# Minibinder mutants against an MD-2-related lipid-recognition protein

The target was an MD-2-related lipid-recognition domain-containing protein from lice (Phthiraptera), possibly a single domain of it.

Target sequence: MDLTQFVVFSLLSLAVFAGADECFRGAGLKENNRVSLSNCDKPPCLLKKKTTTTVELKFTPKQDVHKLTNAVYAEILGVPFPFIGVDGANVCEKIFDASTGAKASCPLQAGKDYIYKDQFKILEVYPKIKVLVHWALRNENNNDVLCFEVPAKIVS

Starting binder sequence: MNNFKSYEERQKISLIIQKLLGEFGEANKKNGKNPKIREYYRREMEKYLSPEMMKKMDRIMDELEEE

Structure prediction before any mutation:
Amino acid sequence: MDLTQFVVFSLLSLAVFAGADECFRGAGLKENNRVSLSNCDKPPCLLKKKTTTTVELKFTPKQDVHKLTNAVYAEILGVPFPFIGVDGANVCEKIFDASTGAKASCPLQAGKDYIYKDQFKILEVYPKIKVLVHWALRNENNNDVLCFEVPAKIVS
Amino acid sequence: MNNFKSYEERQKISLIIQKLLGEFGEANKKNGKNPKIREYYRREMEKYLSPEMMKKMDRIMDELEEE
């Protein structure tokens, strides 16, 4: 391997490190207008059983994205509980061009602005407890393209 | 070991645990703290979870009793 390949490898490692360290906290829900959850202006978000919560996330990928998979779960005291029916899905068909509103598709272009739109159901069987909602979009290498966390409480 | 369960099987187990925790929480609100009720739900979850994970469930059950 020559120095050129070593430099490329080092830059890729930095990108992975930057994407893996920090998830956007729910305190920024009002800030920047990048994250929108239905019926939630200020955390903690009240997630009413038998309802559907909608999510809109604005993002600009730093690299081309060929596959986009979500990771969606509630953490209760550090234990992850996936939201059934939404966790682990390919979400390329849920991406829109932010400037035109037109439906986009993978591959997504680095530097271009997109909106991700999705939803999740609050099941009747869920415990009524404080949770930390975690929502990540991961590329083909399982690295975060977008990650946010928001305090919530499951209610009746 | 960690690759022996499918993603679908792990999701099924997670849903069972969420249901048991939900039922425990409702029983606790209706009856108050009751060691027999708590032991019943603890035994049901033990069928699916390691002792290490059960210690985490105990802390979640503590929080449900405080609600």

The structures and outcomes here were computed rather than measured, so everything said about binding is a prediction.

## L21R

L21R was predicted to be highly deleterious compared with the starting binder, which remained the parent sequence. Leu21, in the binder's first helix, had rested against the target's Phe81 and Pro127. With arginine there, the binder could not be placed reliably on the target. A long, charged side chain was probably a poor match for those two nonpolar rings.

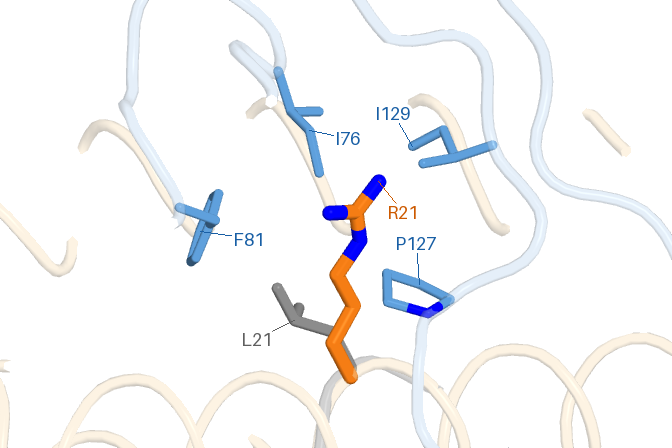
L21R laid onto the earlier design's pose near target Ile76, Phe81, Pro127 and Ile129, with the old side chain gray, the new one orange and target residues blue. In every panel, a dashed line is a polar contact in that particular model; the text counts only contacts that most of the models share.

## L21V/K56V

The double swap L21V/K56V was expected to hurt badly and was dropped. In the parent sequence, Leu21 touched the target's Phe81 and Pro127, while Lys56 in helix 3 lay along target Val79. The mutant gave no dependable model of the complex. Valine is nonpolar but shorter than either original residue, so it may have fallen short of the target at one or both sites.

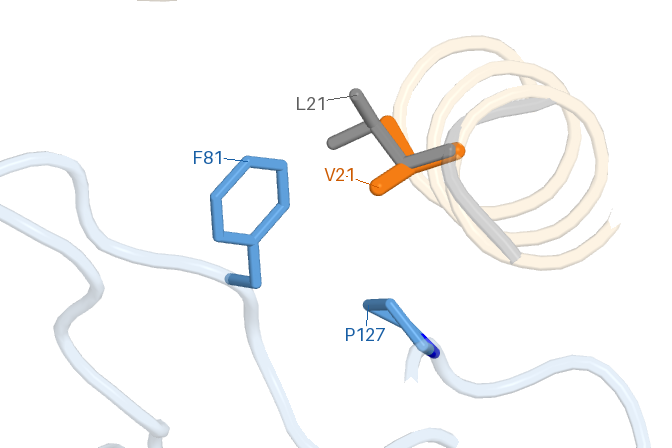
L21V laid onto the earlier design's pose, with target Phe81 and Pro127.

## S14I

Predicted to be severely damaging, S14I was not kept. Ser14 in helix 1 had sat against the target's Pro82, and the isoleucine mutant had no well-defined binding mode. Although isoleucine suits proline chemically, its branched bulk may not have fitted where the helix came this close to the target.

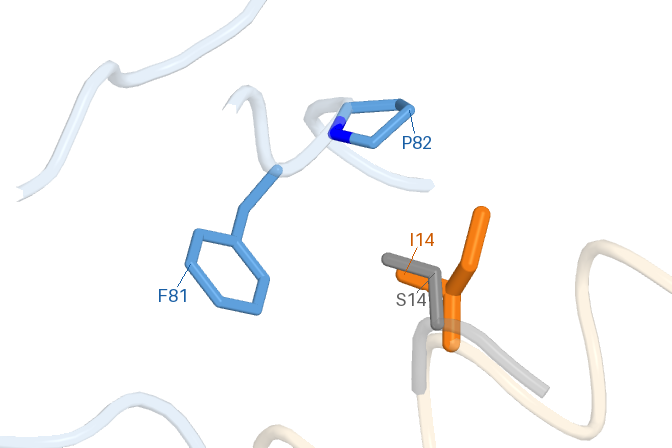
S14I beside target Phe81 and Pro82.

## G22A

G22A was predicted to destabilize the complex, and the parent sequence was retained. Gly22 in helix 1 had only grazed the target loop formed by Val125, Tyr126 and Pro127. Alanine made contact with Pro127, and binder Leu15 reached target Val125, but binder Ser14 came away from target Pro82. The methyl group may have nudged the helix while offering too little in return.

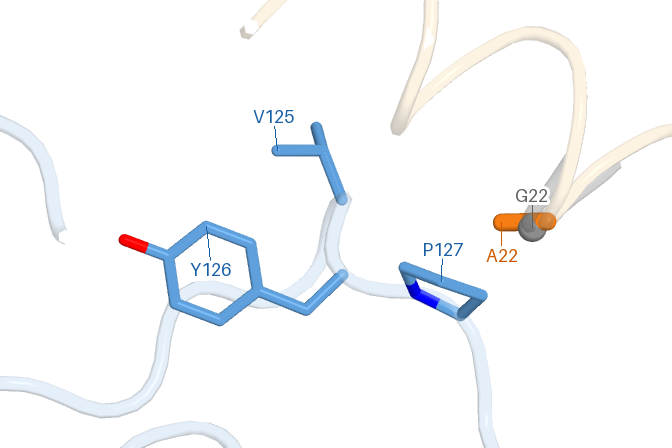
G22A with target Val125, Tyr126 and Pro127.

## Q18M

Q18M was predicted to be beneficial and became the new parent sequence. Gln18 in helix 1 had lain against the target's Phe81 and Tyr126. Methionine kept both contacts and added target Ile76 and Pro127, although binder Leu21 lost its contact with Phe81. A flexible, nonpolar side chain likely suited this aromatic and aliphatic patch better than an amide that formed no hydrogen bond to the target.

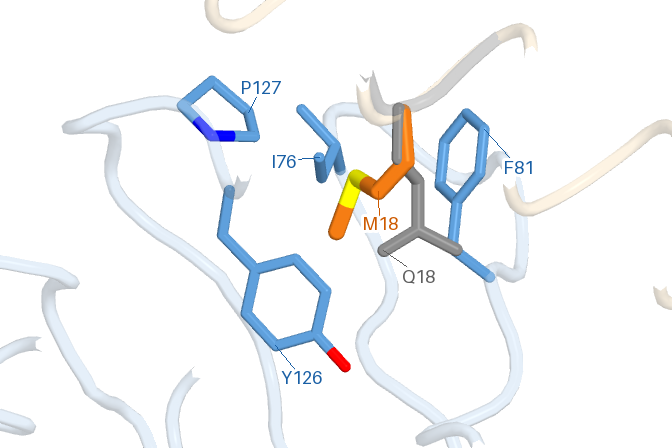
Q18M, with the old binder laid onto the new pose, among target Ile76, Phe81, Tyr126 and Pro127.

## M18K

The swap M18K was expected to hurt substantially, so methionine stayed. Lysine still touched the target's Phe81 and Tyr126 and formed a hydrogen bond to the backbone of Pro82, but it lost Ile76 and Pro127. Binder Leu21 and Ile60 both gained contact with Phe81. These additions apparently could not offset the cost of placing a charge in a largely hydrophobic site.

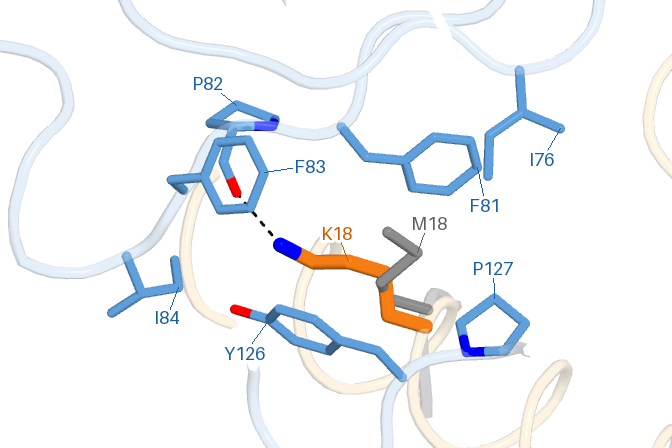
M18K among target Ile76, Phe81, Pro82, Tyr126 and Pro127.

## E46L

E46L was predicted to be neutral and was not carried forward. Position 46 lay in the binder's second helix, where neither glutamate nor leucine made lasting contact with the target. The binder shifted its placement, and its Leu64 picked up target Pro127, with no clear net effect.

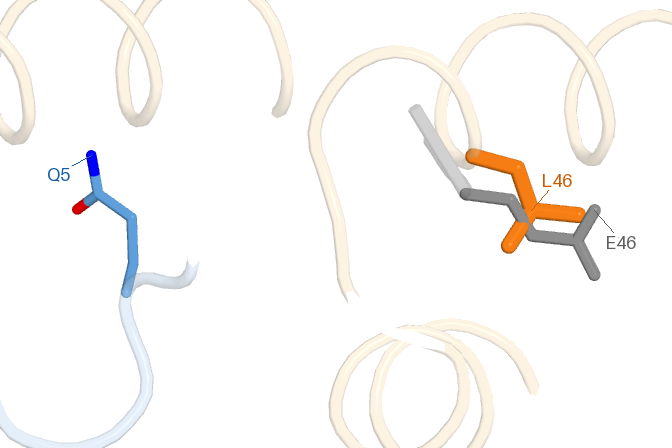
E46L with target Gln5.

## L21A/E46M

L21A/E46M was far inferior to the parent sequence by the score and was set aside. Ala21 still touched the target's Pro127, as leucine had, and Met46 stayed off the interface. Binder Ile60 gained target Phe81, but binder Met53 and Met57 both left target Val79, and binder Lys29 lost contact with target Lys128. The smaller side chain at 21 was the likelier cause, given its place in the interface, though neither swap was tested alone.

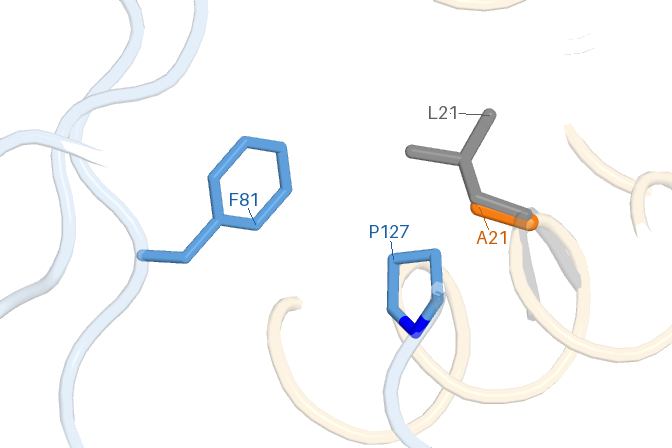
L21A with target Phe81 and Pro127.

## E46S

Predicted to be tolerated but no better, E46S left the parent sequence unchanged. Serine, like glutamate, had no persistent partner on the target, and the one gain was between binder Ile60 and target Phe81. With both a small polar residue and leucine accepted, this helix 2 position seemed to matter little.

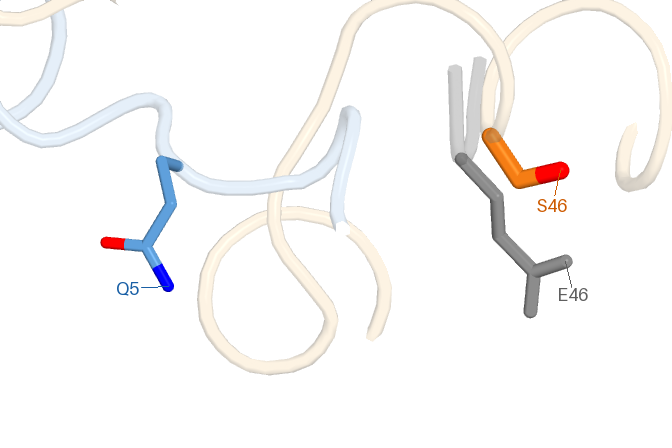
E46S with target Gln5.

## G22N

G22N was predicted to stabilize the complex and joined Q18M in the parent sequence. Where glycine had only brushed the target loop, asparagine nestled against Val125, Tyr126 and Pro127 and formed hydrogen bonds to Lys49 and the backbone of Glu124. Binder Met18 also reached target Ile84. Three binder contacts were lost: the hydrogen bond from Gln11 to target Asp87, Leu15 against target Ile84, and Lys29 against target Lys128.

The contrast with alanine suggested that a side chain here paid off when it could reach the nearby polar groups. An amide can both donate and accept hydrogen bonds, which a methyl group cannot.

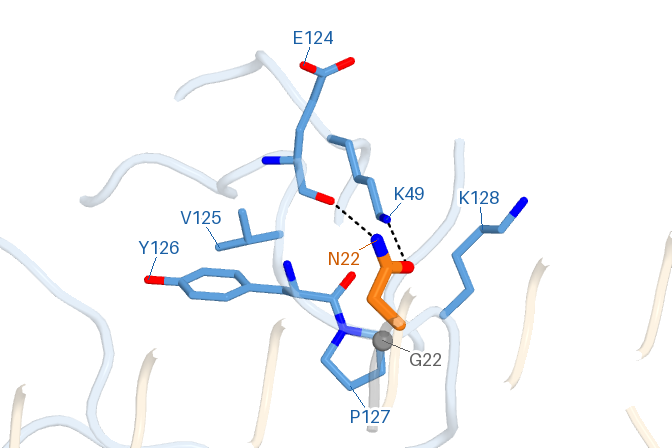
G22N with target Lys49, Glu124, Val125, Tyr126 and Pro127.

## L64V

L64V was predicted to be deleterious and was discarded. Leu64, near the end of helix 3, had leaned on the target's Ile129, which valine could scarcely reach. Binder Gln11 also lost target Ile84, and binder Met57 lost target Val79. Leucine's extra length probably helped seat this end of the helix, and valine is also less favorable in helices.

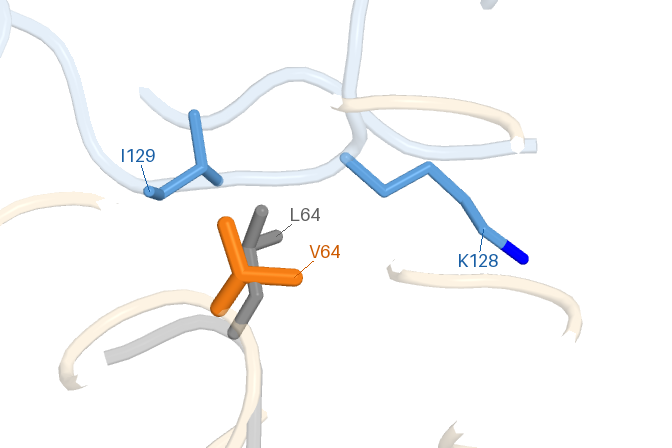
L64V with target Lys128 and Ile129.

## Y7W/K29W

Together, Y7W/K29W were predicted to destabilize the complex greatly, and neither was kept. Tyr7 in helix 1 had formed hydrogen bonds to both the side chain and backbone of target Asp87. Lys29, further along that helix, had sat near the like-charged target Lys128. Neither tryptophan engaged the target consistently. Binder Leu15 gained target Ile84, while binder Glu63 lost target Ile129. Removing the tyrosine hydroxyl plausibly cost more than any relief from charge repulsion, but the two effects were not separated.

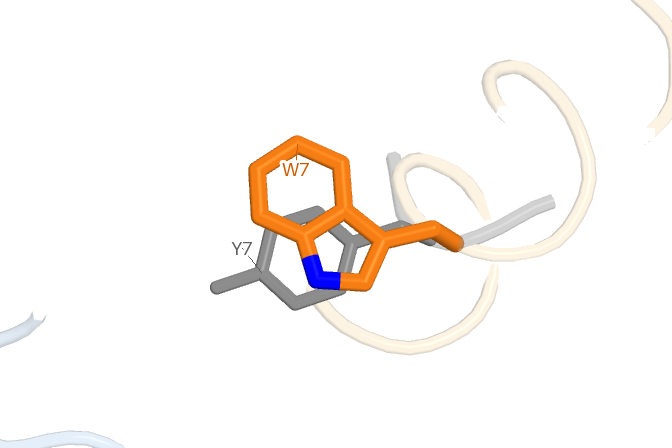
Y7W, with the old binder laid onto the new pose and no target residue close enough to draw.

## L21Q

L21Q was predicted to be very damaging, and leucine was retained. Leu21 had been in contact with the target's Pro127, and with glutamine the modelled placement of the binder became uncertain. Glutamine is similar in size but polar. Along with the arginine, valine and alanine mutants, this suggested that the site needed both leucine's reach and its hydrophobicity, though the valine and alanine mutants each carried a second swap.

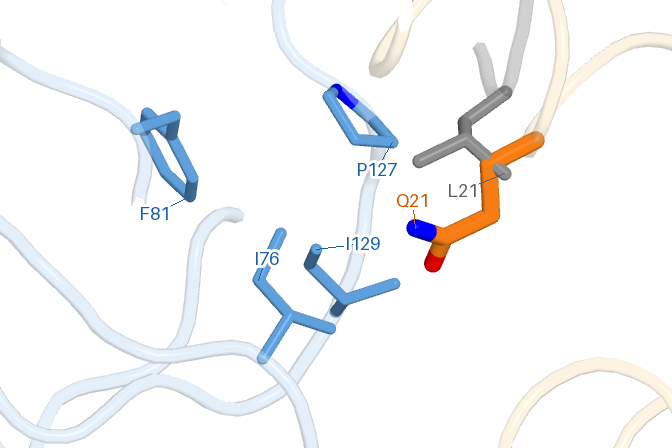
L21Q with target Ile76, Phe81, Pro127 and Ile129.

## R10Y/E67Q

R10Y/E67Q was expected to help, and both swaps entered the parent sequence. Arg10 in helix 1 had made no sustained contact with the target. Tyrosine lay against target Pro82 and formed a hydrogen bond to the backbone of Pro80, a pairing well suited to an aromatic ring with a hydroxyl group.

At the binder's C-terminus, Glu67 had been only marginally in touch with target Lys153, its salt-bridge partner in the starting design. Gln67 instead formed a hydrogen bond to the backbone of target Lys128. Binder Gln11 lost target Ile84. Since both swaps made new contacts, neither could be credited alone.

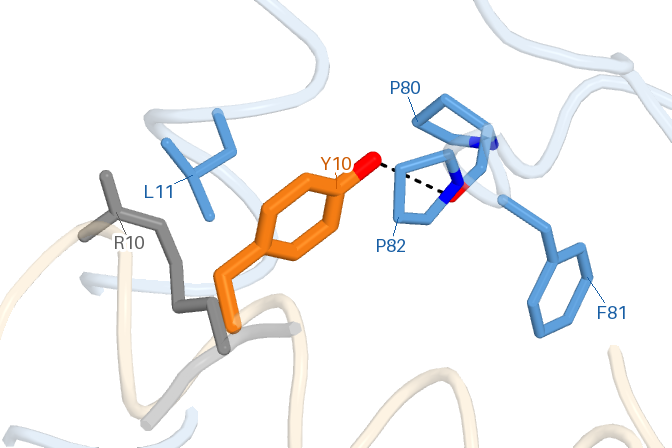
R10Y with target Pro80, Phe81 and Pro82.

## I60L

The conservative swap I60L was expected to hurt and was not adopted. Ile60 in helix 3 had touched the target's Ile76, Leu77 and Val79. Leucine kept the first two but missed Val79, as did binder Met57, while binder Leu15 gained target Ile84. The two side chains have the same size, so isoleucine's branching close to the backbone probably fitted this surface better.

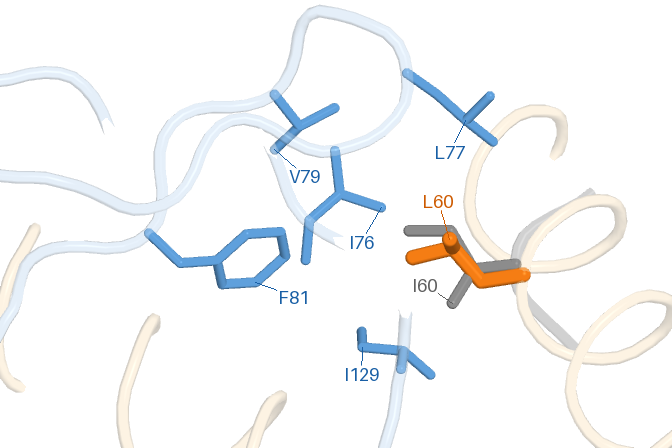
I60L with target Ile76, Leu77, Val79, Phe81 and Ile129.

## E26D

E26D was predicted to be neutral, so glutamate stayed in the parent sequence. From helix 1, both acidic residues formed a salt bridge with the target's Lys128. The flexible lysine could presumably accommodate a partner one carbon shorter.

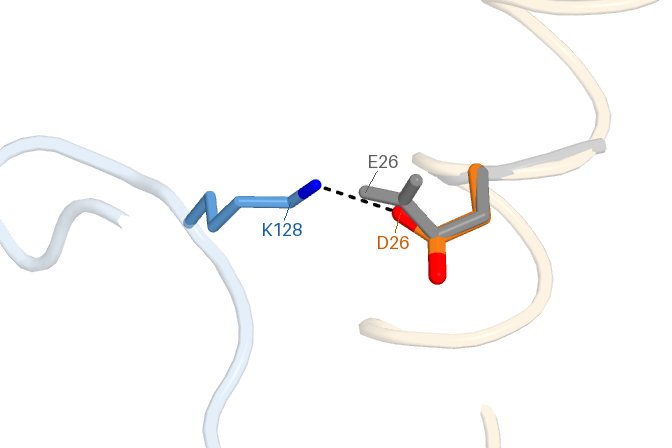
E26D with target Lys128.

## S50G/R59K

No appreciable change was predicted for S50G/R59K, and the pair was not kept. Position 50, in a binder loop, had no regular contact with the target as either serine or glycine. At position 59 in helix 3, lysine preserved arginine's charge and likewise only skimmed target Leu77.

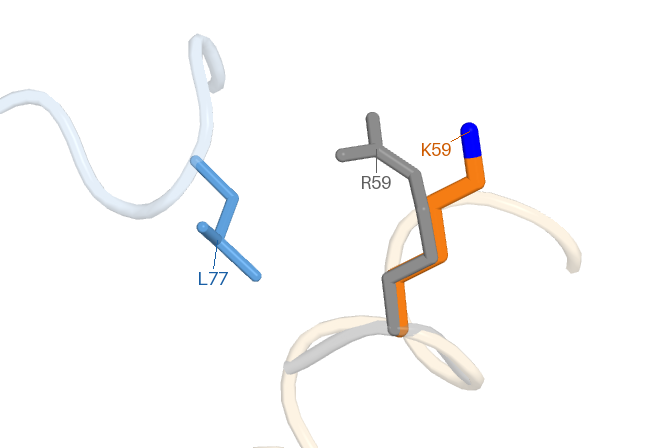
R59K with target Leu77.

## N3Q/E52D

N3Q/E52D was predicted to be tolerated without offering an advantage, and the parent sequence stood. Position 3 in the binder's N-terminal loop and position 52 in helix 3 made no lasting target contacts before or after. Each swap changed side-chain length while preserving its chemistry.

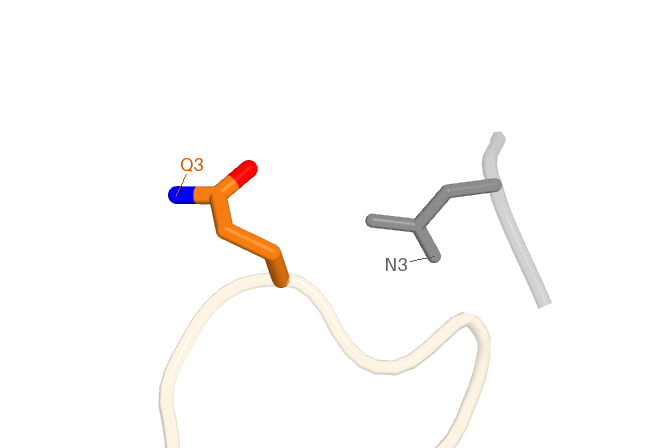
N3Q, with the old binder laid onto the new pose and no target residue close enough to draw.

## Final design

The best design overall carried R10Y/Q18M/G22N/E67Q. It was predicted to be far superior to the starting binder, and its interface was modelled with confidence.

Final binder sequence: MNNFKSYEEYQKISLIIMKLLNEFGEANKKNGKNPKIREYYRREMEKYLSPEMMKKMDRIMDELEEQ

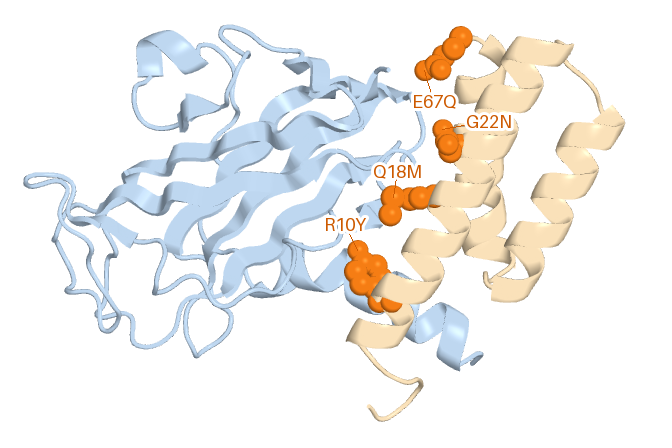
The whole final complex, with the target pale blue, the binder pale orange and the side chains that differ from the start as orange spheres.

## What the target wants from a binder

The predictions favored a closely fitted hydrophobic center. On binder helix 1, Ile17, Met18 and Leu21 together covered the target's Phe81, Tyr126 and Pro127. Position 18 did best with a flexible nonpolar side chain, and position 21 with leucine. On helix 3, Met53, Lys56, Met57 and Ile60 covered target Val79, with Ile60 extending to Ile76 and Leu77, while Leu64 met Ile129. Shape appeared to matter, since even leucine at 60 or valine at 64 was predicted to weaken binding.

Around that center, the predictions favored polar groups with specific partners. Binder Asn22 reached target Lys49 and the Glu124 backbone, binder Tyr7 held target Asp87, and either acidic residue at 26 paired with target Lys128. Binder Tyr10 and Gln67, favored as a pair, formed hydrogen bonds to the target backbone at Pro80 and Lys128. Position 14, against target Pro82, did better with small serine than with isoleucine.

The predictions argued against a positive charge at 18 or 21, a polar or shortened side chain at 21, branched bulk at 14, alanine at 22, and the paired tryptophans at 7 and 29. The swaps tried at the peripheral positions 3, 50, 52 and 59, and the single swaps at 46, made little predicted difference.